Client: Which surface does my binder cover on the TetR regulatory protein from Gordonia bronchialis?

Target: MAGPVSAHWRQTVPTPMSQILAAARDAFHDYGFHGTATRDIAARAGVSLPTLYYHHENKQGLLVAVLDVGMSSVLAQVRAAIASADSRTEQLSRAIEAVVLHRTIDHRLASVDGELRYLDTDNPQRQQYVAKRTEMEDLISDILRRGIDSGEFTMRAATDADVREMMRYLFGACRAVTDWYRPTGPRSADEIAAGYAAMSLRAVGATAAPRPTTPTPQQRS

Starting binder: SELAAYLKKTDRLRGFIVNGSDDPENTEDGMALAEALLEEYGDRDDPEAVAFRKRVRESLAVLAKRLVRQRKKKAARERRERGE

Predicted complex (target, then binder):
Amino acid sequence: MAGPVSAHWRQTVPTPMSQILAAARDAFHDYGFHGTATRDIAARAGVSLPTLYYHHENKQGLLVAVLDVGMSSVLAQVRAAIASADSRTEQLSRAIEAVVLHRTIDHRLASVDGELRYLDTDNPQRQQYVAKRTEMEDLISDILRRGIDSGEFTMRAATDADVREMMRYLFGACRAVTDWYRPTGPRSADEIAAGYAAMSLRAVGATAAPRPTTPTPQQRS
Amino acid sequence: SELAAYLKKTDRLRGFIVNGSDDPENTEDGMALAEALLEEYGDRDDPEAVAFRKRVRESLAVLAKRLVRQRKKKAARERRERGE
């Protein structure tokens, strides 16, 4: 029987974070990095400015902390999605769904990743963020490579560069979801995630359909 | 403890001084912290608080001078970029 598999990796609510970080996320989403003053973050969070700086070194430190929460969450979800799967087809399908669910359910947080460009390139915490992003990219590239080797994916890939190009293509599409996604739009986060997974499988030339999944129950109020 | 809190807040303010970006916004953030610290601890008379406020005022003065220089430098660069 090919019934639904438990899907605890499927995001159903925005990632929890401290009141200071939630205020920072929302301010950076609404106004951008340069458009946000730390005193406004403090006011939004209901704390004094010295209290905010007691916990966070500066505005870049606040941005890095917000970005780290988001990347850590989506990386954990992608890893869990892959671990739940028996084939490269299922691994890719579920990993793409995890990424798209992050970019829809958690769109305010996901949208802040564009502010990365305002962090100094020699910032060690920026480097840690980039390392986590690379780790996620390597997970997808590995799925692609193994699927090609096994014949599950029929895409052409003469070199490792071809695999990385496909990985970048897939992630580029997923990243762009925050540019147009609205919670009030005609399609649910689940429908968008399923559609992007299906498109990704077609792009790599998958030869089998993945088993259906259902979200692990988590209530939204 | 209060002493640990003073030391950490001194370190935060010192970070704006020593790691100083050429960006006026970073200097303005440091000044805002300094001003908030003077207000929050203005009612304290113990020797540690008095010494703390003195260090904060000295840092504020450094940042204020830096901000003036940074704003003049930015304005001059913007005129050159406009061909003025």
């Amino acid at each position: 029987m090919a019934g639904p598999v438990s899907a605890h990796w499927r995001q159903t609510v925005p990632t929890p974070m401290s009141q200071i970080l939630a205020a920072a996320r929302d301010a950076f989403h609404d106004y951008g990095f340069h458009g946000t003053a730390t005193r406004d973050i403090a006011a939004r969070a209901g704390v004094s400015l010295p209290t905010l700086y007691y916990h966070h070194e500066n505005k870049q430190g606040l941005l890095v902390a917000v970005l780290d929460v988001g990347m850590s969450s989506v990386l954990a979800q992608v890893r869990a999605a892959i671990a739940s799967a028996d084939s490269r087809t299922e691994q890719l399908s579920r990993a793409i769904e995890a990424v798209v669910l992050h970019r829809t359910i958690d769109h305010r947080l996901a949208s802040v990743d564009g502010e990365l460009r305002y962090l100094d390139t020699d910032n060690p915490q920026r480097q840690q963020y980039v390392a986590k992003r690379t780790e996620m990219e390597d997970l997808i590239s590995d799925i692609l490579r193994r699927g090609i080797d096994s014949g599950e994916f029929t895409m052409r890939a003469a070199t490792d560069a071809d695999v990385r190009e496909m990985m970048r293509y897939l992630f580029g599409a997923c990243r762009a979801v925050t540019d147009w996604y609205r919670p009030t739009g005609p399609r649910s986060a689940d429908e968008i995630a399923a559609g992007y997974a299906a498109m990704s499988l077609r792009a790599v030339g998958a030869t089998a359909a993945p088993r259906p999944t259902t979200p692990t129950p988590q209530q939204r109020s | 403890s209060e002493l640990a809190a003073y030391l950490k807040k001194t370190d935060r303010l010192r970070g704006f001084i020593v790691n100083g970006s050429d960006d006026p916004e970073n200097t303005e953030d440091g000044m805002a912290l300094a001003e908030a610290l003077l207000e929050e601890y203005g009612d304290r008379d113990d020797p540690e608080a008095v010494a703390f406020r003195k260090r904060v005022r000295e840092s504020l003065a450094v940042l204020a001078k830096r901000l003036v220089r940074q704003r003049k430098k930015k304005a001059a660069r913007e005129r050159r970029e406009r061909g003025e």

Consultant: Two helices of your 84-residue minibinder lie across a helical patch bearing the target's P50, Y53 and Y54, and reach nearby E57, N58 and K59. All structures and binding effects here are computed, not measured. Each variant is built on and compared with the reference, the best design so far.

Client: In the binder's first helix, R12 hydrogen-bonds to the backbone of target Y53 and rests against Y53 and E57. How would you classify R12I?

Consultant: Detrimental, by prediction. No reliable binding pose emerges. Isoleucine's side chain cannot donate that hydrogen bond, which may explain the loss.

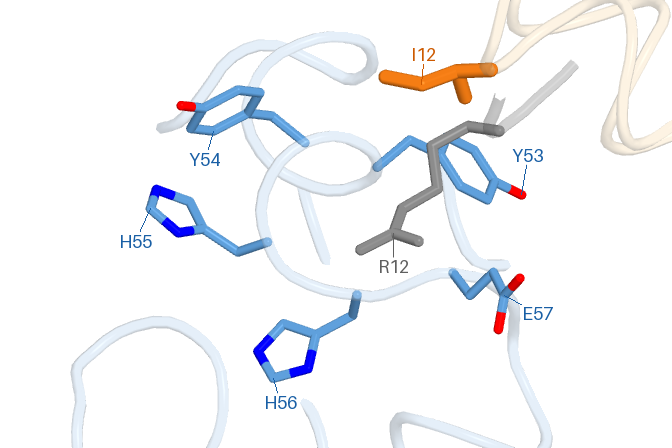
R12I beside target Y53, Y54 and E57, with the old side chain gray, the new one orange and target residues blue. In every panel, a dashed line is a polar contact in that particular model; the text follows the consensus of the predictions, so the two can differ.

Client: In the second helix, E25 forms a salt bridge with target K59. Is binding impaired by E25K?

Consultant: Yes, predicted binding is severely impaired, and the placement becomes uncertain. Reversing the charge probably turns attraction to K59 into repulsion.

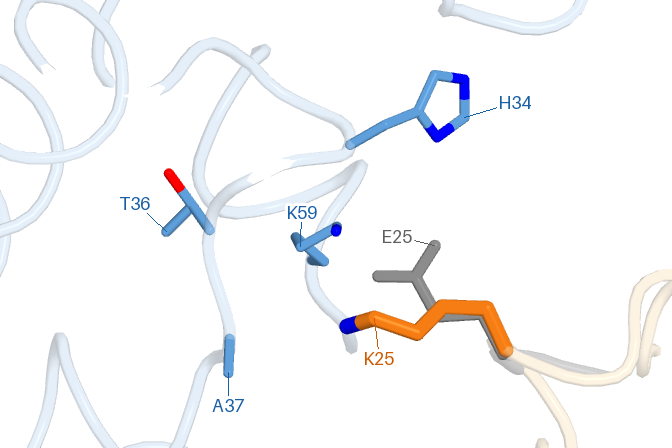
E25K overlaid on the reference pose, with target H34, T36 and K59.

Client: Binder D29, one turn along, only grazes target T38 and Y53. Does D29S show enhanced affinity?

Consultant: No, predicted affinity is greatly diminished, with no settled pose. Such light contacts don't explain that, though the negative charge may matter near K59.

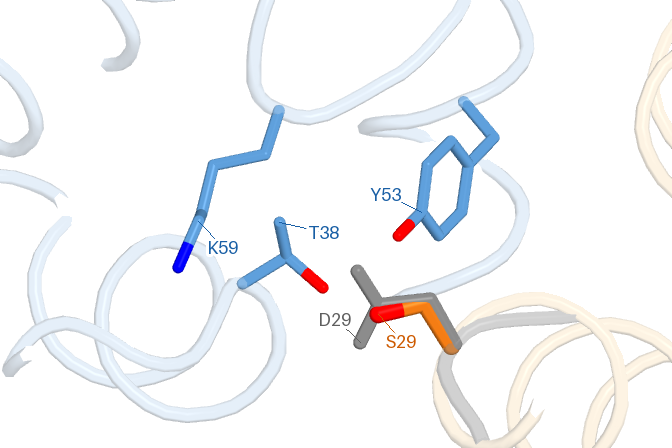
D29S overlaid on the reference pose, with target T38, Y53 and K59.

Client: Binder R12 meets target Y53 and E57, while L37 in the second helix lies against P50. Does R12K with L37F bring stronger binding?

Consultant: No, modelled binding weakens and the pose is doubtful. Lysine may not reproduce arginine's hydrogen bonding, or phenylalanine may crowd P50; the two can't be separated.

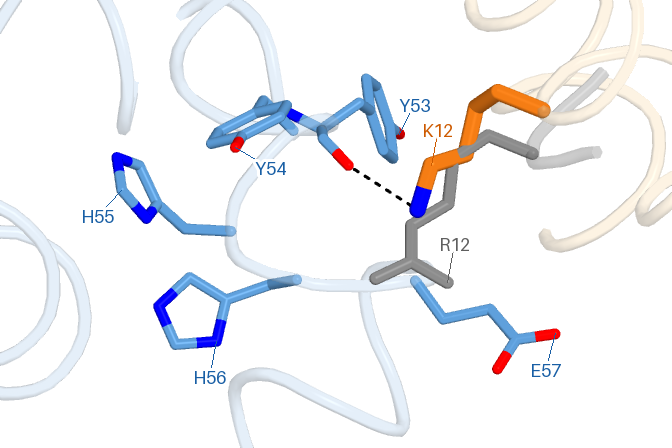
R12K near target Y53, Y54 and E57.

Client: In the first helix, A5 has no lasting target contact, and F16 sits against Y53 and N58. What do you predict for A5M with F16N?

Consultant: Probably weaker engagement, without a dependable pose. Losing an aromatic ring beside Y53 is a plausible cause, but A5M may contribute.

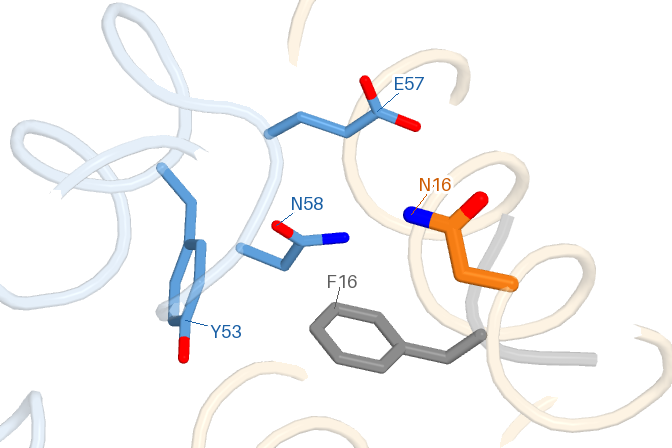
F16N overlaid on the reference pose, with target Y53, E57 and N58.

Client: Back to binder E25, the partner of target K59. Does E25Q make a better binder?

Consultant: No, a worse one in the predictions, with no clear placement. Glutamine keeps the size but drops the charge, suggesting that this reference relies on the salt bridge.

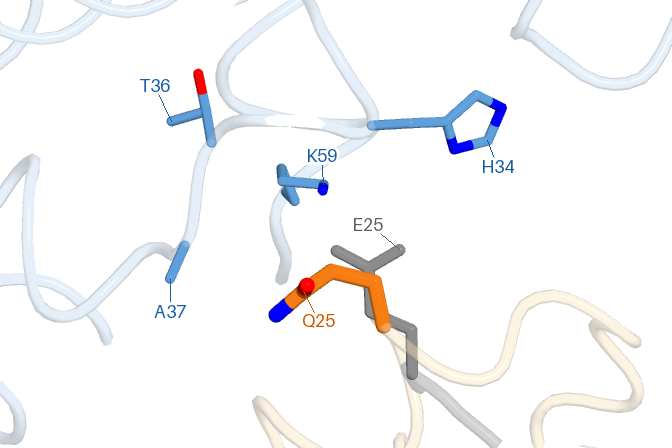
E25Q with target H34, T36, A37 and K59.

Client: How would you classify E25R, at that same salt bridge?

Consultant: Strongly detrimental in the model, again without a reliable pose. Both positive replacements fare worse than the neutral one, consistent with repulsion from K59.

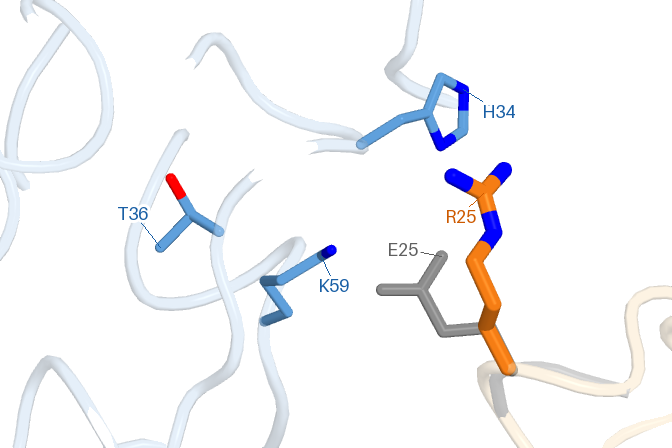
E25R overlaid on the reference pose, with target H34, T36 and K59.

Client: Binder R12 contacts target Y53 and E57, and A32 in the second helix just brushes L49. Is binding impaired by R12I with A32D?

Consultant: Not at all; predicted binding is enhanced, and this becomes the reference. I12 rests on Y53, while D32 lies against target R39 and forms a salt bridge with it. Since R12I alone is detrimental, A32D makes the difference here, probably through that charge pair. Whether it needs I12 is untested.

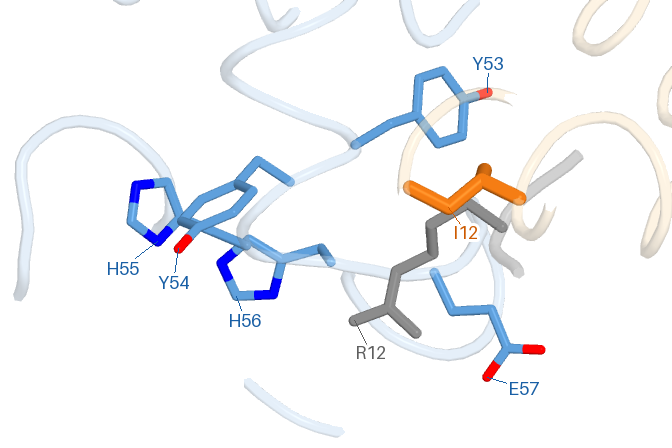
R12I, from the paired variant, with target Y53, Y54 and E57.

Client: In this reference, binder E25 touches and hydrogen-bonds to H34, in a target loop. Does E25Q show enhanced affinity here?

Consultant: Yes, predicted affinity is enhanced, and the mutation is carried forward. Q25 settles against target T36 and A37, binder D23 meets H34, and binder D29 hydrogen-bonds to the T38 backbone. With E25 no longer paired to K59, its charge seems dispensable. The same mutation can have opposite effects when its partners change.

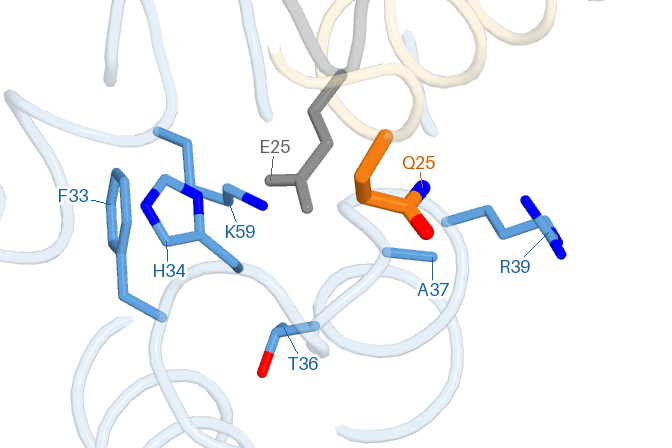
E25Q with target H34, T36, A37 and R39.

Client: Binder A36, in the second helix, sits against target P50. Does A36I bring stronger binding?

Consultant: No, computed binding weakens sharply, leaving no convincing pose. A branched side chain probably needs more room than this close contact offers.

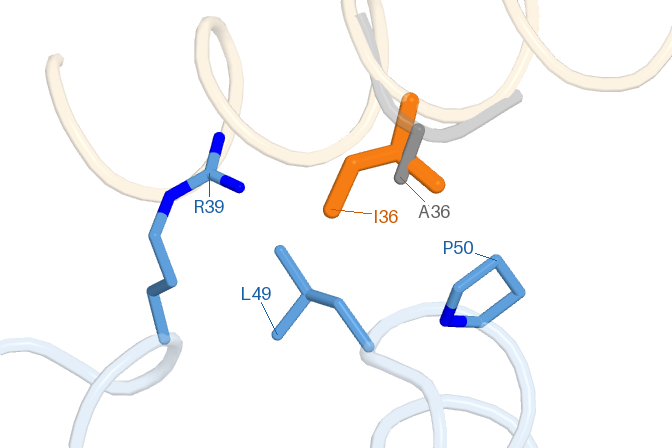
A36I with target R39, L49 and P50.

Client: One turn earlier, binder L33 nestles among target L49, P50 and Y53. What do you predict for L33E?

Consultant: Probably much weaker engagement, and the binder has no definite position. Burying a carboxylate against largely nonpolar groups would strip away its water with little compensation.

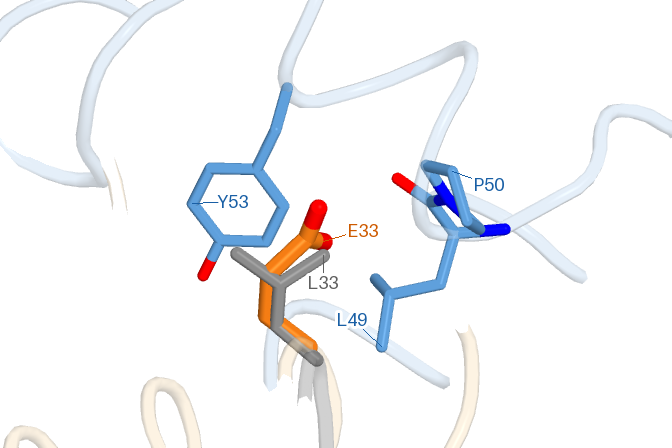
L33E overlaid on the reference pose, with target L49, P50 and Y53.

Client: Binder A36 contacts target P50, which E40, a turn later, only skims. Does A36S with E40K make a better binder?

Consultant: No, a far worse one by prediction, with an unresolved pose. A hydroxyl may suit the proline ring poorly, but the charge reversal could also be responsible.

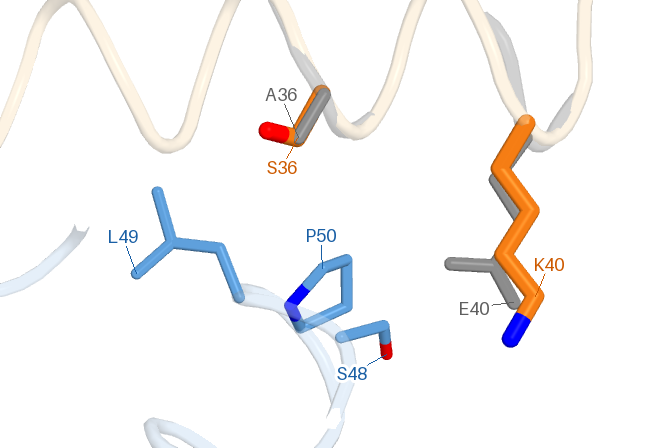
A36S and E40K with target S48, L49 and P50.

Client: Binder Q25 lies on target T36 and A37, and L33 on L49, P50 and Y53. How would you classify Q25D with L33D?

Consultant: Strongly detrimental, the predictions say, and no pose is trustworthy. L33D echoes L33E by putting charge into a nonpolar contact, although Q25D's share is unknown.

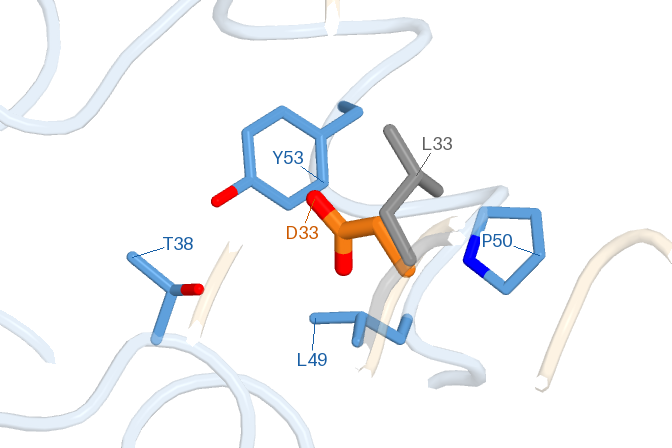
L33D overlaid on the reference pose, with target T38, L49, P50 and Y53.

Client: Returning to binder A36 against target P50, is binding impaired by A36G?

Consultant: Yes, heavily impaired in the model, with no firm placement. Glycine removes the contacting methyl group and tends to destabilize helices. Taken with A36I, this suggests that alanine is about the size the space allows.

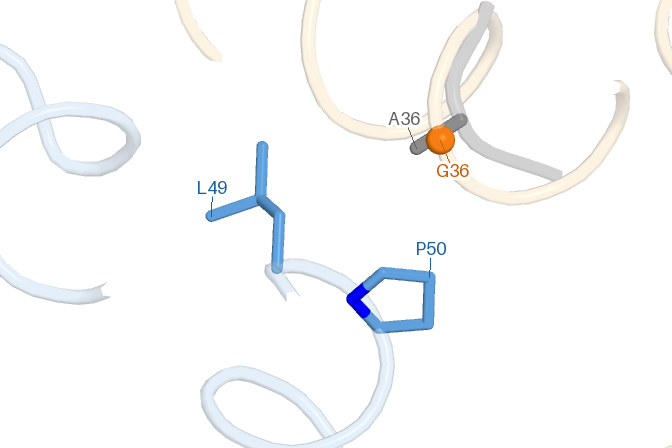
A36G with target L49 and P50.

Client: K9, in the binder's first helix, makes no consistent target contact. Does K9F show enhanced affinity?

Consultant: Yes, predicted affinity is greatly enhanced, making this the reference. F9 fits against target P50, Y53 and Y54. Binder I12 also gains contact with E57, and E40 with P50, while D32 stops packing against R39 but keeps its salt bridge. The likely reason is that the ring buries proline and tyrosine surfaces that lysine left unused.

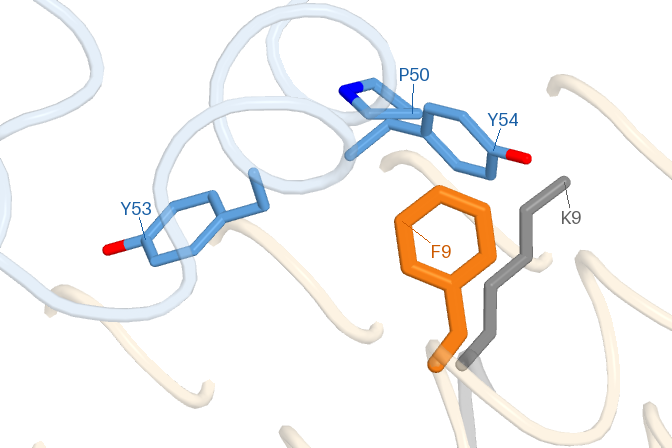
K9F with target P50, Y53 and Y54.

Client: Binder L37 still lies against target P50. Does L37D bring stronger binding?

Consultant: No, binding is expected to weaken greatly, and the pose becomes unreliable. Aspartate is shorter and charged, so it probably cannot replace leucine's nonpolar contact.

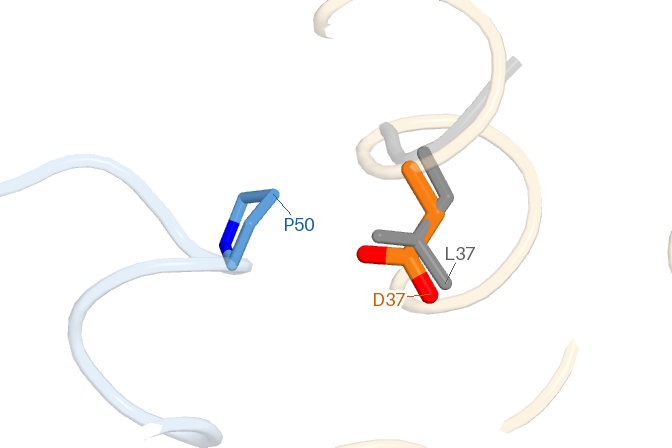
L37D overlaid on the reference pose, with target P50.

Client: Which design comes out best overall?

Consultant: The one carrying K9F, R12I, E25Q and A32D. It is predicted to bind far better than the start, with a confidently modelled interface.

Final binder: SELAAYLKFTDILRGFIVNGSDDPQNTEDGMDLAEALLEEYGDRDDPEAVAFRKRVRESLAVLAKRLVRQRKKKAARERRERGE

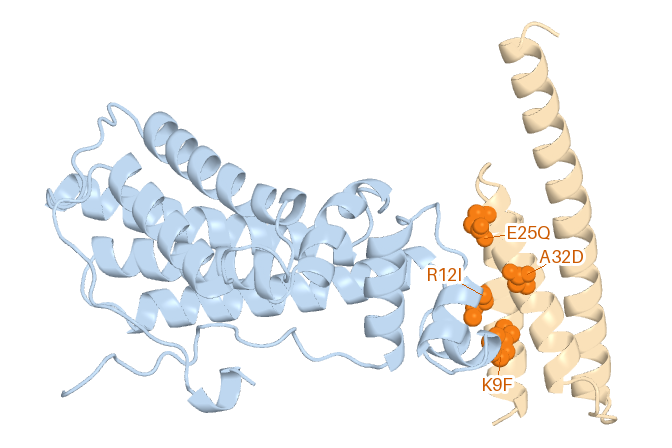
The final complex, with the target pale blue, the binder pale orange and side chains that differ from the start as orange spheres.

Client: So what does this target want from a binder?

Consultant: The predictions favor nonpolar cover over target L49, P50, Y53 and Y54. On the binder, that means an aromatic ring at 9, leucines at 33 and 37, and a small alanine at 36. I12 and F16 add contact with Y53, though neither is shown to help on its own.

Around that core, they favor matched polar partners. Binder D32 pairs with target R39, and K8 with E57 and the Y54 backbone. Binder D29 pairs with K59 and hydrogen-bonds to the T38 backbone in the final model, and D23 hydrogen-bonds to H34. Position 25 prefers glutamate while it pairs with K59, and glutamine against T36 and A37 once I12 and D32 are present.

They argue against acidic side chains at 33 or 37, enlarging or removing the side chain at 36, trading D29 for serine, and placing positive charge at 25 near K59.